Scientist: The target is a bacterial HicB family protein, with this sequence: MKGLTYLAILEPSGEKSYSLRFPDMPGCYSDGKDLEDALKNAKDALELHYYGIVKDGEEVPESTGTVSQEEAEGCLVCPVTIYPDVVMEKYNNKKIKTNCTLPAWLKEIAENNHINYSQVLESAIKQKLGLNQ

The starting design is an 81-residue minibinder: MPLSEKERERVMRELAKEIIRRVREKLRKKGRDEKVAVSIKDFEKVGDEYRFEAIILTSKGDRIFEVKSKGNEVELEEEDI

Structure prediction before any mutation:
Amino acid sequence: MKGLTYLAILEPSGEKSYSLRFPDMPGCYSDGKDLEDALKNAKDALELHYYGIVKDGEEVPESTGTVSQEEAEGCLVCPVTIYPDVVMEKYNNKKIKTNCTLPAWLKEIAENNHINYSQVLESAIKQKLGLNQ
Amino acid sequence: MPLSEKERERVMRELAKEIIRRVREKLRKKGRDEKVAVSIKDFEKVGDEYRFEAIILTSKGDRIFEVKSKGNEVELEEEDI
């Protein structure tokens, strides 16, 4: 599994908070209420931005692995690694809420047998469409 | 004169900060304290207005917004996806 690493610039924006961006990934932004939150959000933001680039059929910007002294001044510079295969699986398999109804007799039986509605629905749709389980 | 690459990056950063601020205000009014991430591909300046699309990720999922900015104002329209 090959990772891609981009440097995040965390700029203090309040007493404990940070604004964040990636010099080599323009357009990717977030913030955090403290350092731990900002680092977690930086990974999520990079994954989102990466997914968007790939879904639009665009080339992923190359990471230079460097940040100028001027850009880094007063900031934290933190490497953030994402794994393309994991990112694509995460966003392509994201569960989206769907409302449905069942006849009352069927719902009662299903619950008594501890049926997982989401799993059954997904499997049935895949089978109807001829997709692999 | 068109904006340089450095100036365009600065504008995107400022737009993103404002988007995050406004999204957090809307979420706070709904009693939601969530992470916010913004993905902007590019923007077009038309007069004193910026026009662009932003993908906004919150703890509940990603949402796509058509965003317009005029002066210091950022207009967000939430769409269900």
């Amino acid at each position: 599994m090959k990772g891609l690493t981009y440097l995040a610039i965390l700029e203090p924006s309040g007493e404990k908070s940070y604004s964040l961006r990636f010099p080599d990934m323009p357009g990717c932004y977030s913030d955090g209420k403290d350092l731990e939150d900002a680092l977690k959000n930086a990974k999520d933001a990079l994954e989102l931005h990466y997914y968007g680039i790939v879904k639009d059929g665009e080339e992923v910007p190359e990471s230079t692995g460097t940040v100028s002294q001027e850009e880094a001044e007063g900031c934290l510079v933190c490497p953030v690694t994402i794994y393309p295969d994991v990112v694509m699986e995460k966003y392509n398999n994201k569960k989206i809420k769907t409302n449905c109804t069942l006849p009352a007799w069927l719902k009662e039986i299903a619950e008594n047998n501890h049926i997982n509605y989401s799993q059954v629905l997904e499997s049935a749709i895949k089978q109807k469409l001829g997709l692999n389980q | 004169m068109p904006l340089s690459e450095k100036e365009r990056e600065r504008v995107m950063r400022e737009l993103a900060k404002e988007i995050i601020r406004r999204v957090r205000e809307k979420l706070r009014k709904k009693g939601r304290d969530e992470k916010v991430a913004v993905s902007i591909k590019d923007f077009e300046k038309v007069g004193d207005e910026y026009r662009f699309e932003a993908i906004i990720l919150t703890s509940k999922g990603d949402r796509i917004f058509e965003v317009k900015s005029k002066g210091n104002e950022v207009e967000l329209e939430e769409e269900d996806i």

Where do they meet?

Colleague: The binder's first strand pairs with the target backbone at G27 and Y29, while its first helix lies over target E11, R21 and Y29 to D31. The binder's sheet and an adjoining loop also meet a target helix carrying D44, A45, L48, H49 and D56. All structures and binding effects here are computed predictions, not experimental findings.

Scientist: What happens with I20V, R24Y and L57I together?

Colleague: In the binder's helix, I20 rests on target S30 and R24 forms a salt bridge with target D31. L57, in the third strand, touches target L48. Predicted binding is reduced. The variant has no reliable placement, so its contacts are unknown, though removing the charge opposite D31 may contribute.

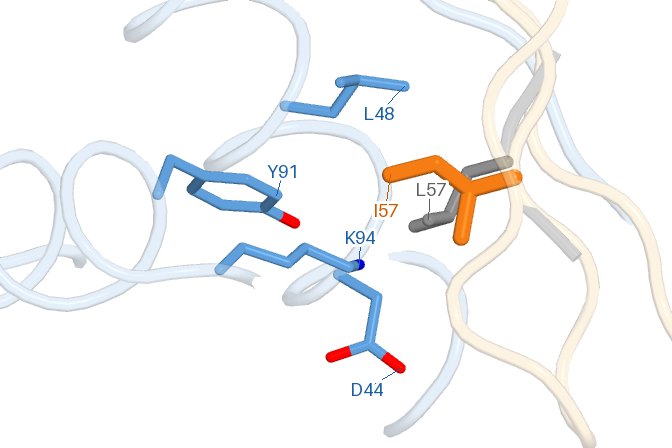
L57I is shown with the old side chain gray, the new one orange, and target D44, L48, Y91 and K94 blue. Only one of the repeated predictions is pictured each time, with dashes for its possible hydrogen bonds; the description keeps to bonds found in a majority of the models.

Scientist: And R13W, A16Y and V38L?

Colleague: Binder R13 lies against target Y29 and the like-charged R21. Binder A16 also touches Y29, and V38 pairs with its backbone. This variant is a poorer predicted binder. W13 spreads over target S19 to R21 and Y29, and L38 keeps the backbone bond. Y16 reaches target S30 while binder I20 loses it, suggesting that the ring crowds its neighbour.

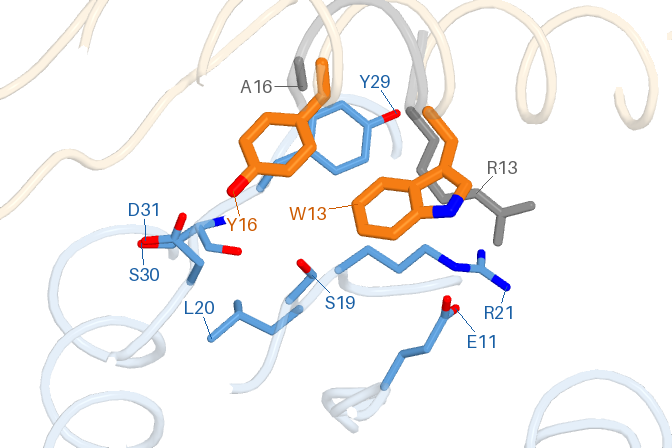
R13W and A16Y appear with target residues including S19, R21, Y29 and S30.

Scientist: What about R13Y, I20R and I40P?

Colleague: R13 and I20 sit on target R21, Y29 and S30, and I40, in the first strand, makes a backbone hydrogen bond to target G27. The combination is predicted to be harmful. Y13 gains hydrogen bonds to target E11 and S19, and R20 a salt bridge to target D31, but the backbone bonds from binder V36, V38 and position 40 all disappear. Proline has no amide hydrogen and probably disrupts the strand pairing.

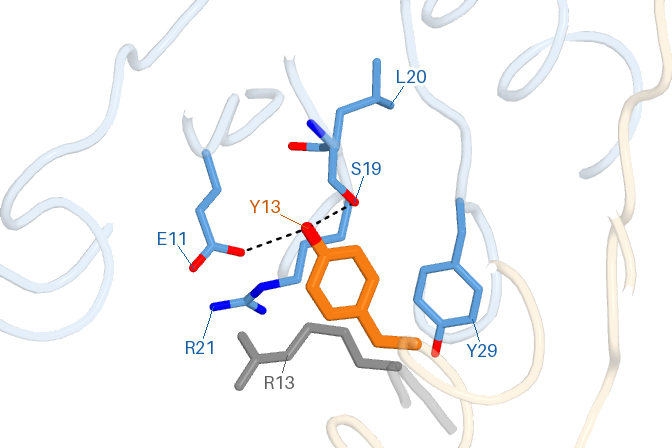
R13Y is drawn beside target E11, S19, L20, R21 and Y29.

Scientist: What does K41R do alone?

Colleague: K41, at the end of the binder's first strand, forms a salt bridge with target D56. Predicted binding is greatly improved, and this becomes the parent sequence. R41 bridges to both D56 and E58 on the target and lies against its G52 and I53. Arginine's longer reach and broad charged group probably let it engage two acids where lysine engages one.

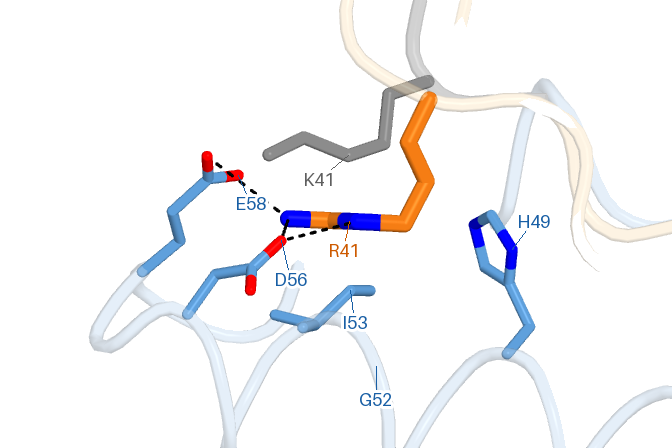
K41R is shown among target H49, G52, I53, D56 and E58.

Scientist: How about A37L, L57K and S59A?

Colleague: A37, in the first strand, touches target A45, L57 now touches target D44, and loop residue S59 has no lasting contact. The variant is a better predicted binder, and all three mutations join the parent sequence. L37 covers target N41, D44, A45 and L48, K57 rests on L48 near target K94, and A59 stays clear. Leucine plausibly fills space against the target helix, but no single mutation can take the credit.

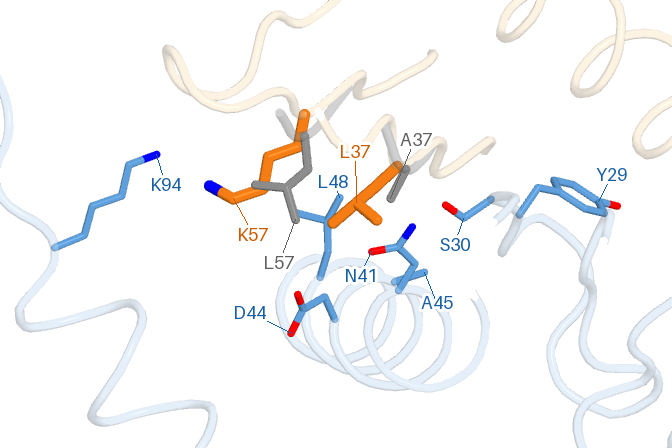
A37L and L57K appear with target residues including N41, D44, A45, L48 and K94.

Scientist: What comes of binder mutations R21P, I55L and I64R?

Colleague: Only I55, in the third strand, steadily touches the target, at L48. Predicted binding is sharply reduced. L55 keeps that contact, binder L37 and S39 lose theirs with L48, and P21 and R64 make none. The contacts explain little, but proline may destabilize the binder's helix.

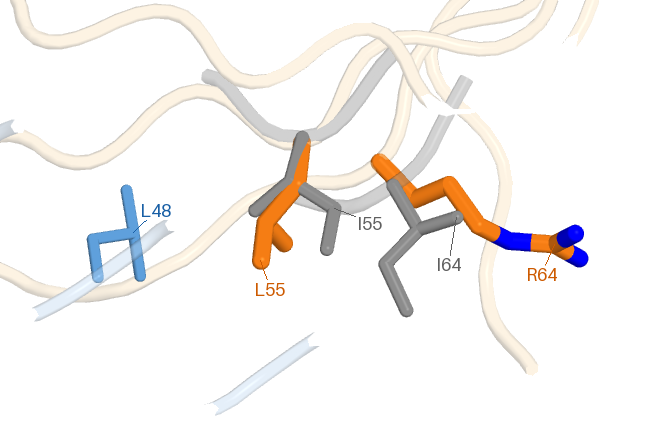
I55L and I64R are drawn with target L48.

Scientist: And K57I by itself?

Colleague: Binder K57 lies on target L48, near the positive target K94. The mutation is predicted to be harmful. I57 still touches L48 and removes the pairing of like charges, while binder L37 slips off L48. The cause is unclear, but relieving an apparent repulsion evidently need not help.

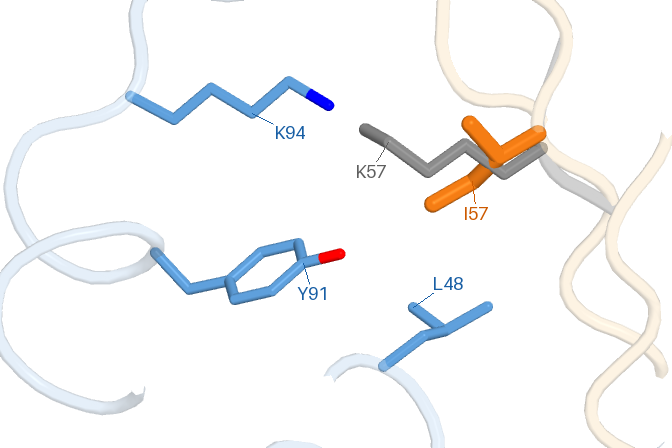
K57I is shown near target L48, Y91 and K94.

Scientist: What about K17M, R24Y and L37M?

Colleague: K17 and R24 form salt bridges from the binder's helix to target E11 and D31, and L37 covers the target helix. This is a much poorer predicted binder. M17 only grazes target S19, Y24 hydrogen-bonds to D31, and M37 touches target S30, D44 and A45. Losing both salt bridges is a likely cause, although M37 may share the blame.

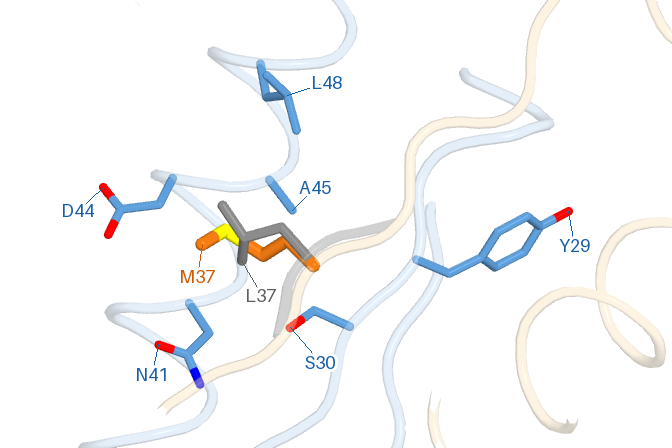
L37M appears with target residues including S30, N41, D44 and A45.

Scientist: How do E5A, E14R and K26E fare?

Colleague: All three sit in the binder's first helix without lasting target contacts. Together they are predicted to be helpful, and they enter the parent sequence. The new residues also stay off the target. Binder E9 gains a hydrogen bond to target Y29 and I40 settles against target G27, while L37 loses target L48. An indirect effect through helix stability or charge is possible, but the contacts don't settle it.

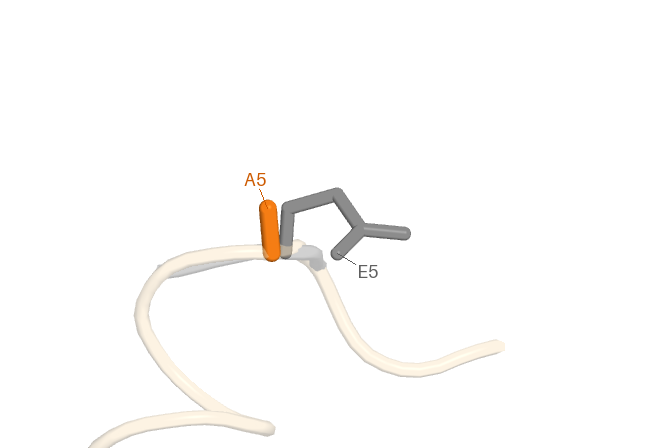
E5A is shown with no target residue close enough to draw.

Scientist: What does A16I do alone?

Colleague: Binder A16 faces target Y29 from the helix. Predicted binding is greatly reduced. I16 still touches Y29, but binder K17 loses its salt bridge to target E11, I20 leaves target S30, and R41 fits less closely against target D56. The larger, branched side chain probably props the helix away from the target.

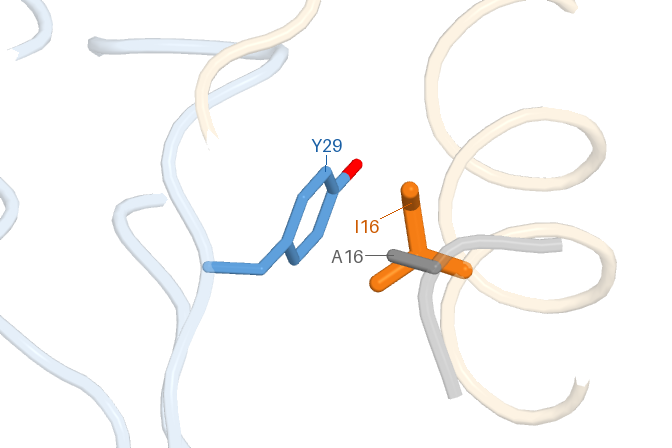
A16I is drawn against target Y29.

Scientist: And E9N, A16V and S39N?

Colleague: Binder E9 bonds to target R21 and Y29, A16 touches Y29, and S39, in the first strand, meets target L48 and hydrogen-bonds to target H49. The set is predicted to be very harmful. N39 preserves serine's contacts, but N9 merely brushes target P26 and Y29. V16 stays on Y29, while binder R41 loses some packing. The missing salt bridge and a branched residue at 16 are both plausible causes.

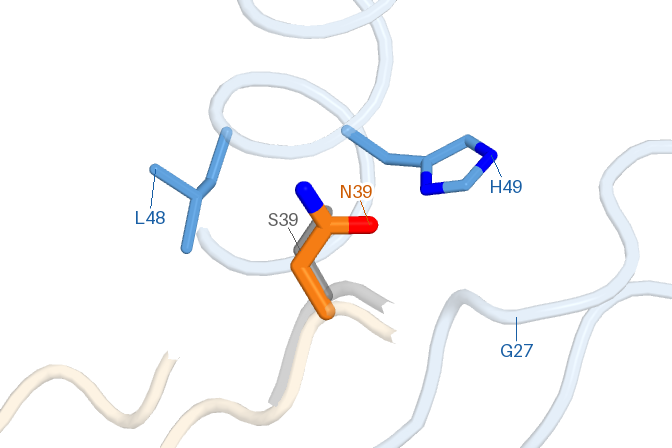
S39N is shown with target G27, L48 and H49.

Scientist: What about K60E, D62L and K68I?

Colleague: Binder D62, in the fourth strand, now just skims target L48. K68 in that strand and K60 in a loop have no stable contacts. Predicted binding is essentially unchanged, and the parent sequence stays as it is. L62 likewise skims L48, and the other two remain clear, so these positions seem peripheral.

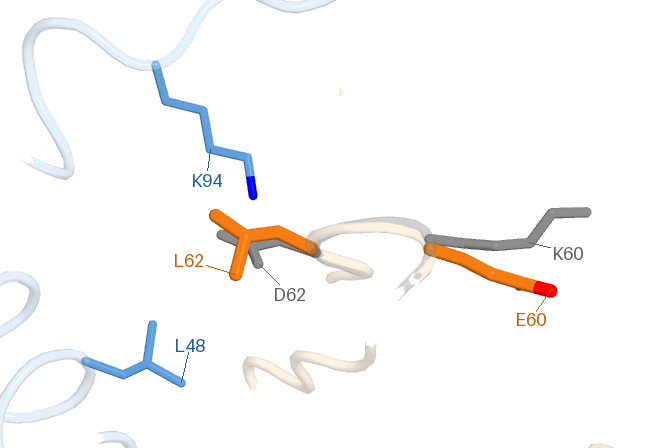
D62L and K60E appear with target L48 and K94.

Scientist: What follows from I20V, K35A and I40A?

Colleague: I20 touches target S30, loop residue K35 forms a salt bridge with target D44, and I40 lies on target G27 and Y29. The result is a far poorer predicted binder. V20 and A35 hardly reach the target, and A40 holds on to G27 but loses Y29. Shortening all three probably sacrifices useful packing along with the salt bridge.

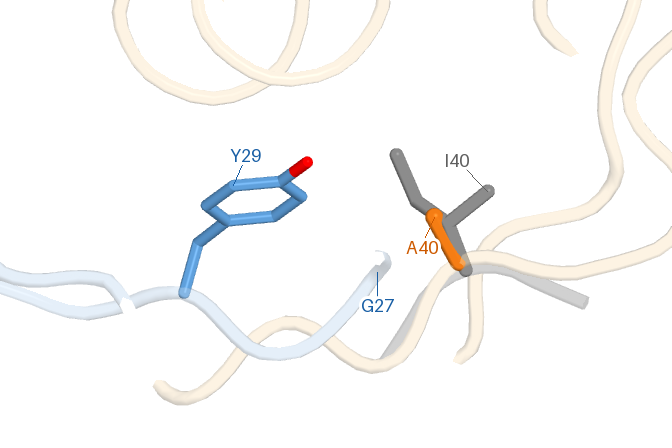
I40A is drawn beside target G27 and Y29.

Scientist: And L37P alone?

Colleague: Binder L37 rests on target N41, D44 and A45. Predicted binding is strongly reduced. P37 retains D44 and A45, but its neighbour V36 loses the backbone bond to target S30. As at binder position 40, proline probably distorts the pairing strand.

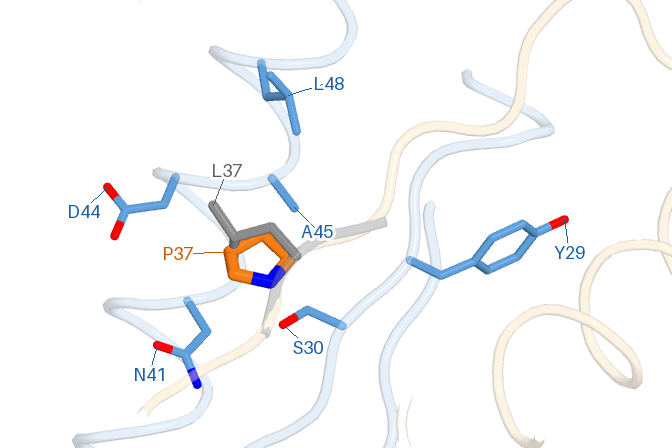
L37P is shown with target residues including S30, N41, D44 and A45.

Scientist: How about E9I, V36F and R41E?

Colleague: E9 bonds to target R21 and Y29, V36 to target S30, and R41 to target G52, D56 and E58. These mutations are predicted to be very harmful. The binder shifts, I9 and E41 have no lasting contacts, and F36 only grazes S30. Glutamate is probably repelled by the two target acids, though the other losses may matter too.

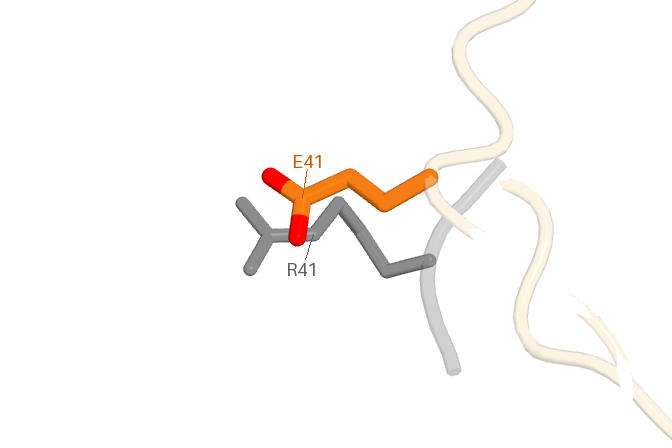
R41E is shown with the old binder laid onto the new pose and no target residue close enough to draw.

Scientist: What happens with A16M, I20V and I40V?

Colleague: Binder A16 and I40 both touch target Y29, and I20 touches target S30. Predicted binding is much reduced. M16 contacts Y29, but binder M12, R13 and V40 no longer pack there, and E9 loses its hydrogen bond to it. V20 scarcely reaches target D31. More bulk at 16 with less at 20 and 40 probably spoils the fit around the tyrosine.

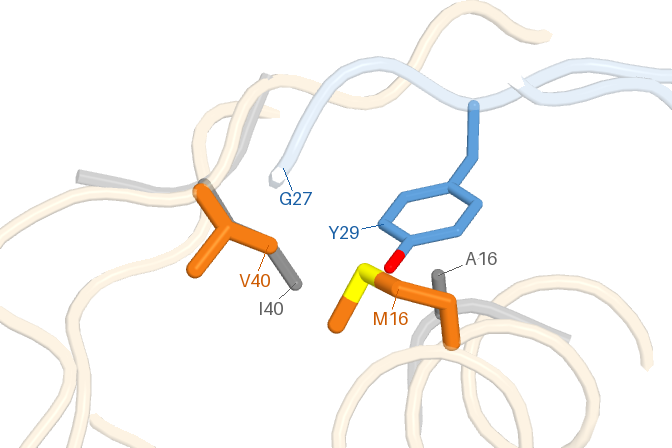
I40V and A16M appear with target G27 and Y29.

Scientist: And R24F, L37N and R41K?

Colleague: R24 pairs with target D31, L37 lies on the target helix, and R41 engages target D56 and E58. This variant is a much poorer predicted binder. It cannot be placed with confidence, so its contacts are unknown. Undoing K41R likely costs something, as may losing a charge at 24 and a nonpolar side chain at 37.

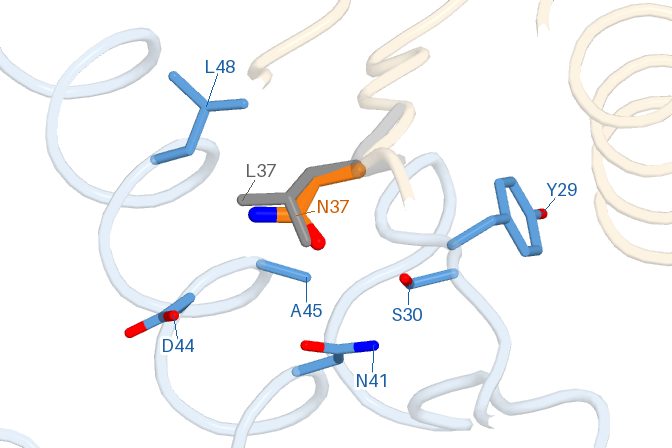
L37N is shown on the earlier design's pose, near target residues including N41, D44 and A45.

Scientist: Which design is best overall?

Colleague: The one carrying E5A, E14R, K26E, A37L, K41R, L57K and S59A. It is a far better predicted binder than the start, with a confidently modelled interface: MPLSAKERERVMRRLAKEIIRRVREELRKKGRDEKVLVSIRDFEKVGDEYRFEAIIKTAKGDRIFEVKSKGNEVELEEEDI

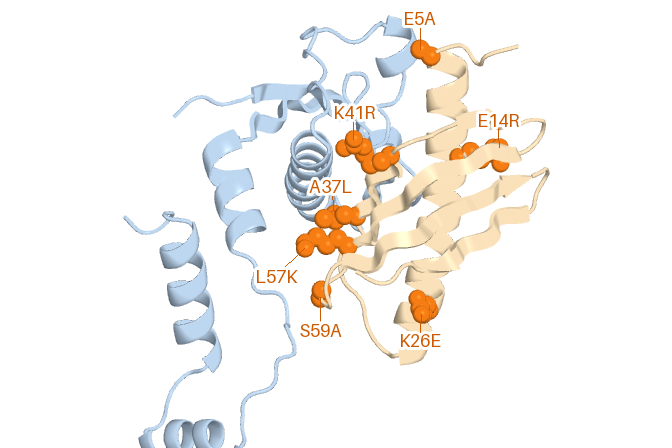
The final complex has the target in pale blue, the binder in pale orange, and side chains that differ from the start as orange spheres.

Scientist: So what does this target want from a binder?

Colleague: The predictions favor an intact backbone from binder V36 to I40, bonded to target G27, Y29 and S30. The clearest side-chain preference is arginine at 41, facing target D56 and E58. Leucine at 37 appears to suit the target helix, and lysine is preferred to isoleucine at 57.

Around target Y29 and S30, they favor a small alanine at binder position 16, with isoleucines at 20 and 40. They also favor keeping the salt bridges from binder E9, K17, R24 and K35 to target R21, E11, D31 and D44, respectively, although the evidence for those bridges and both isoleucines comes from combined mutations. They argue against proline in the pairing strand and probably the helix, larger residues at 16, and a negative charge at 41.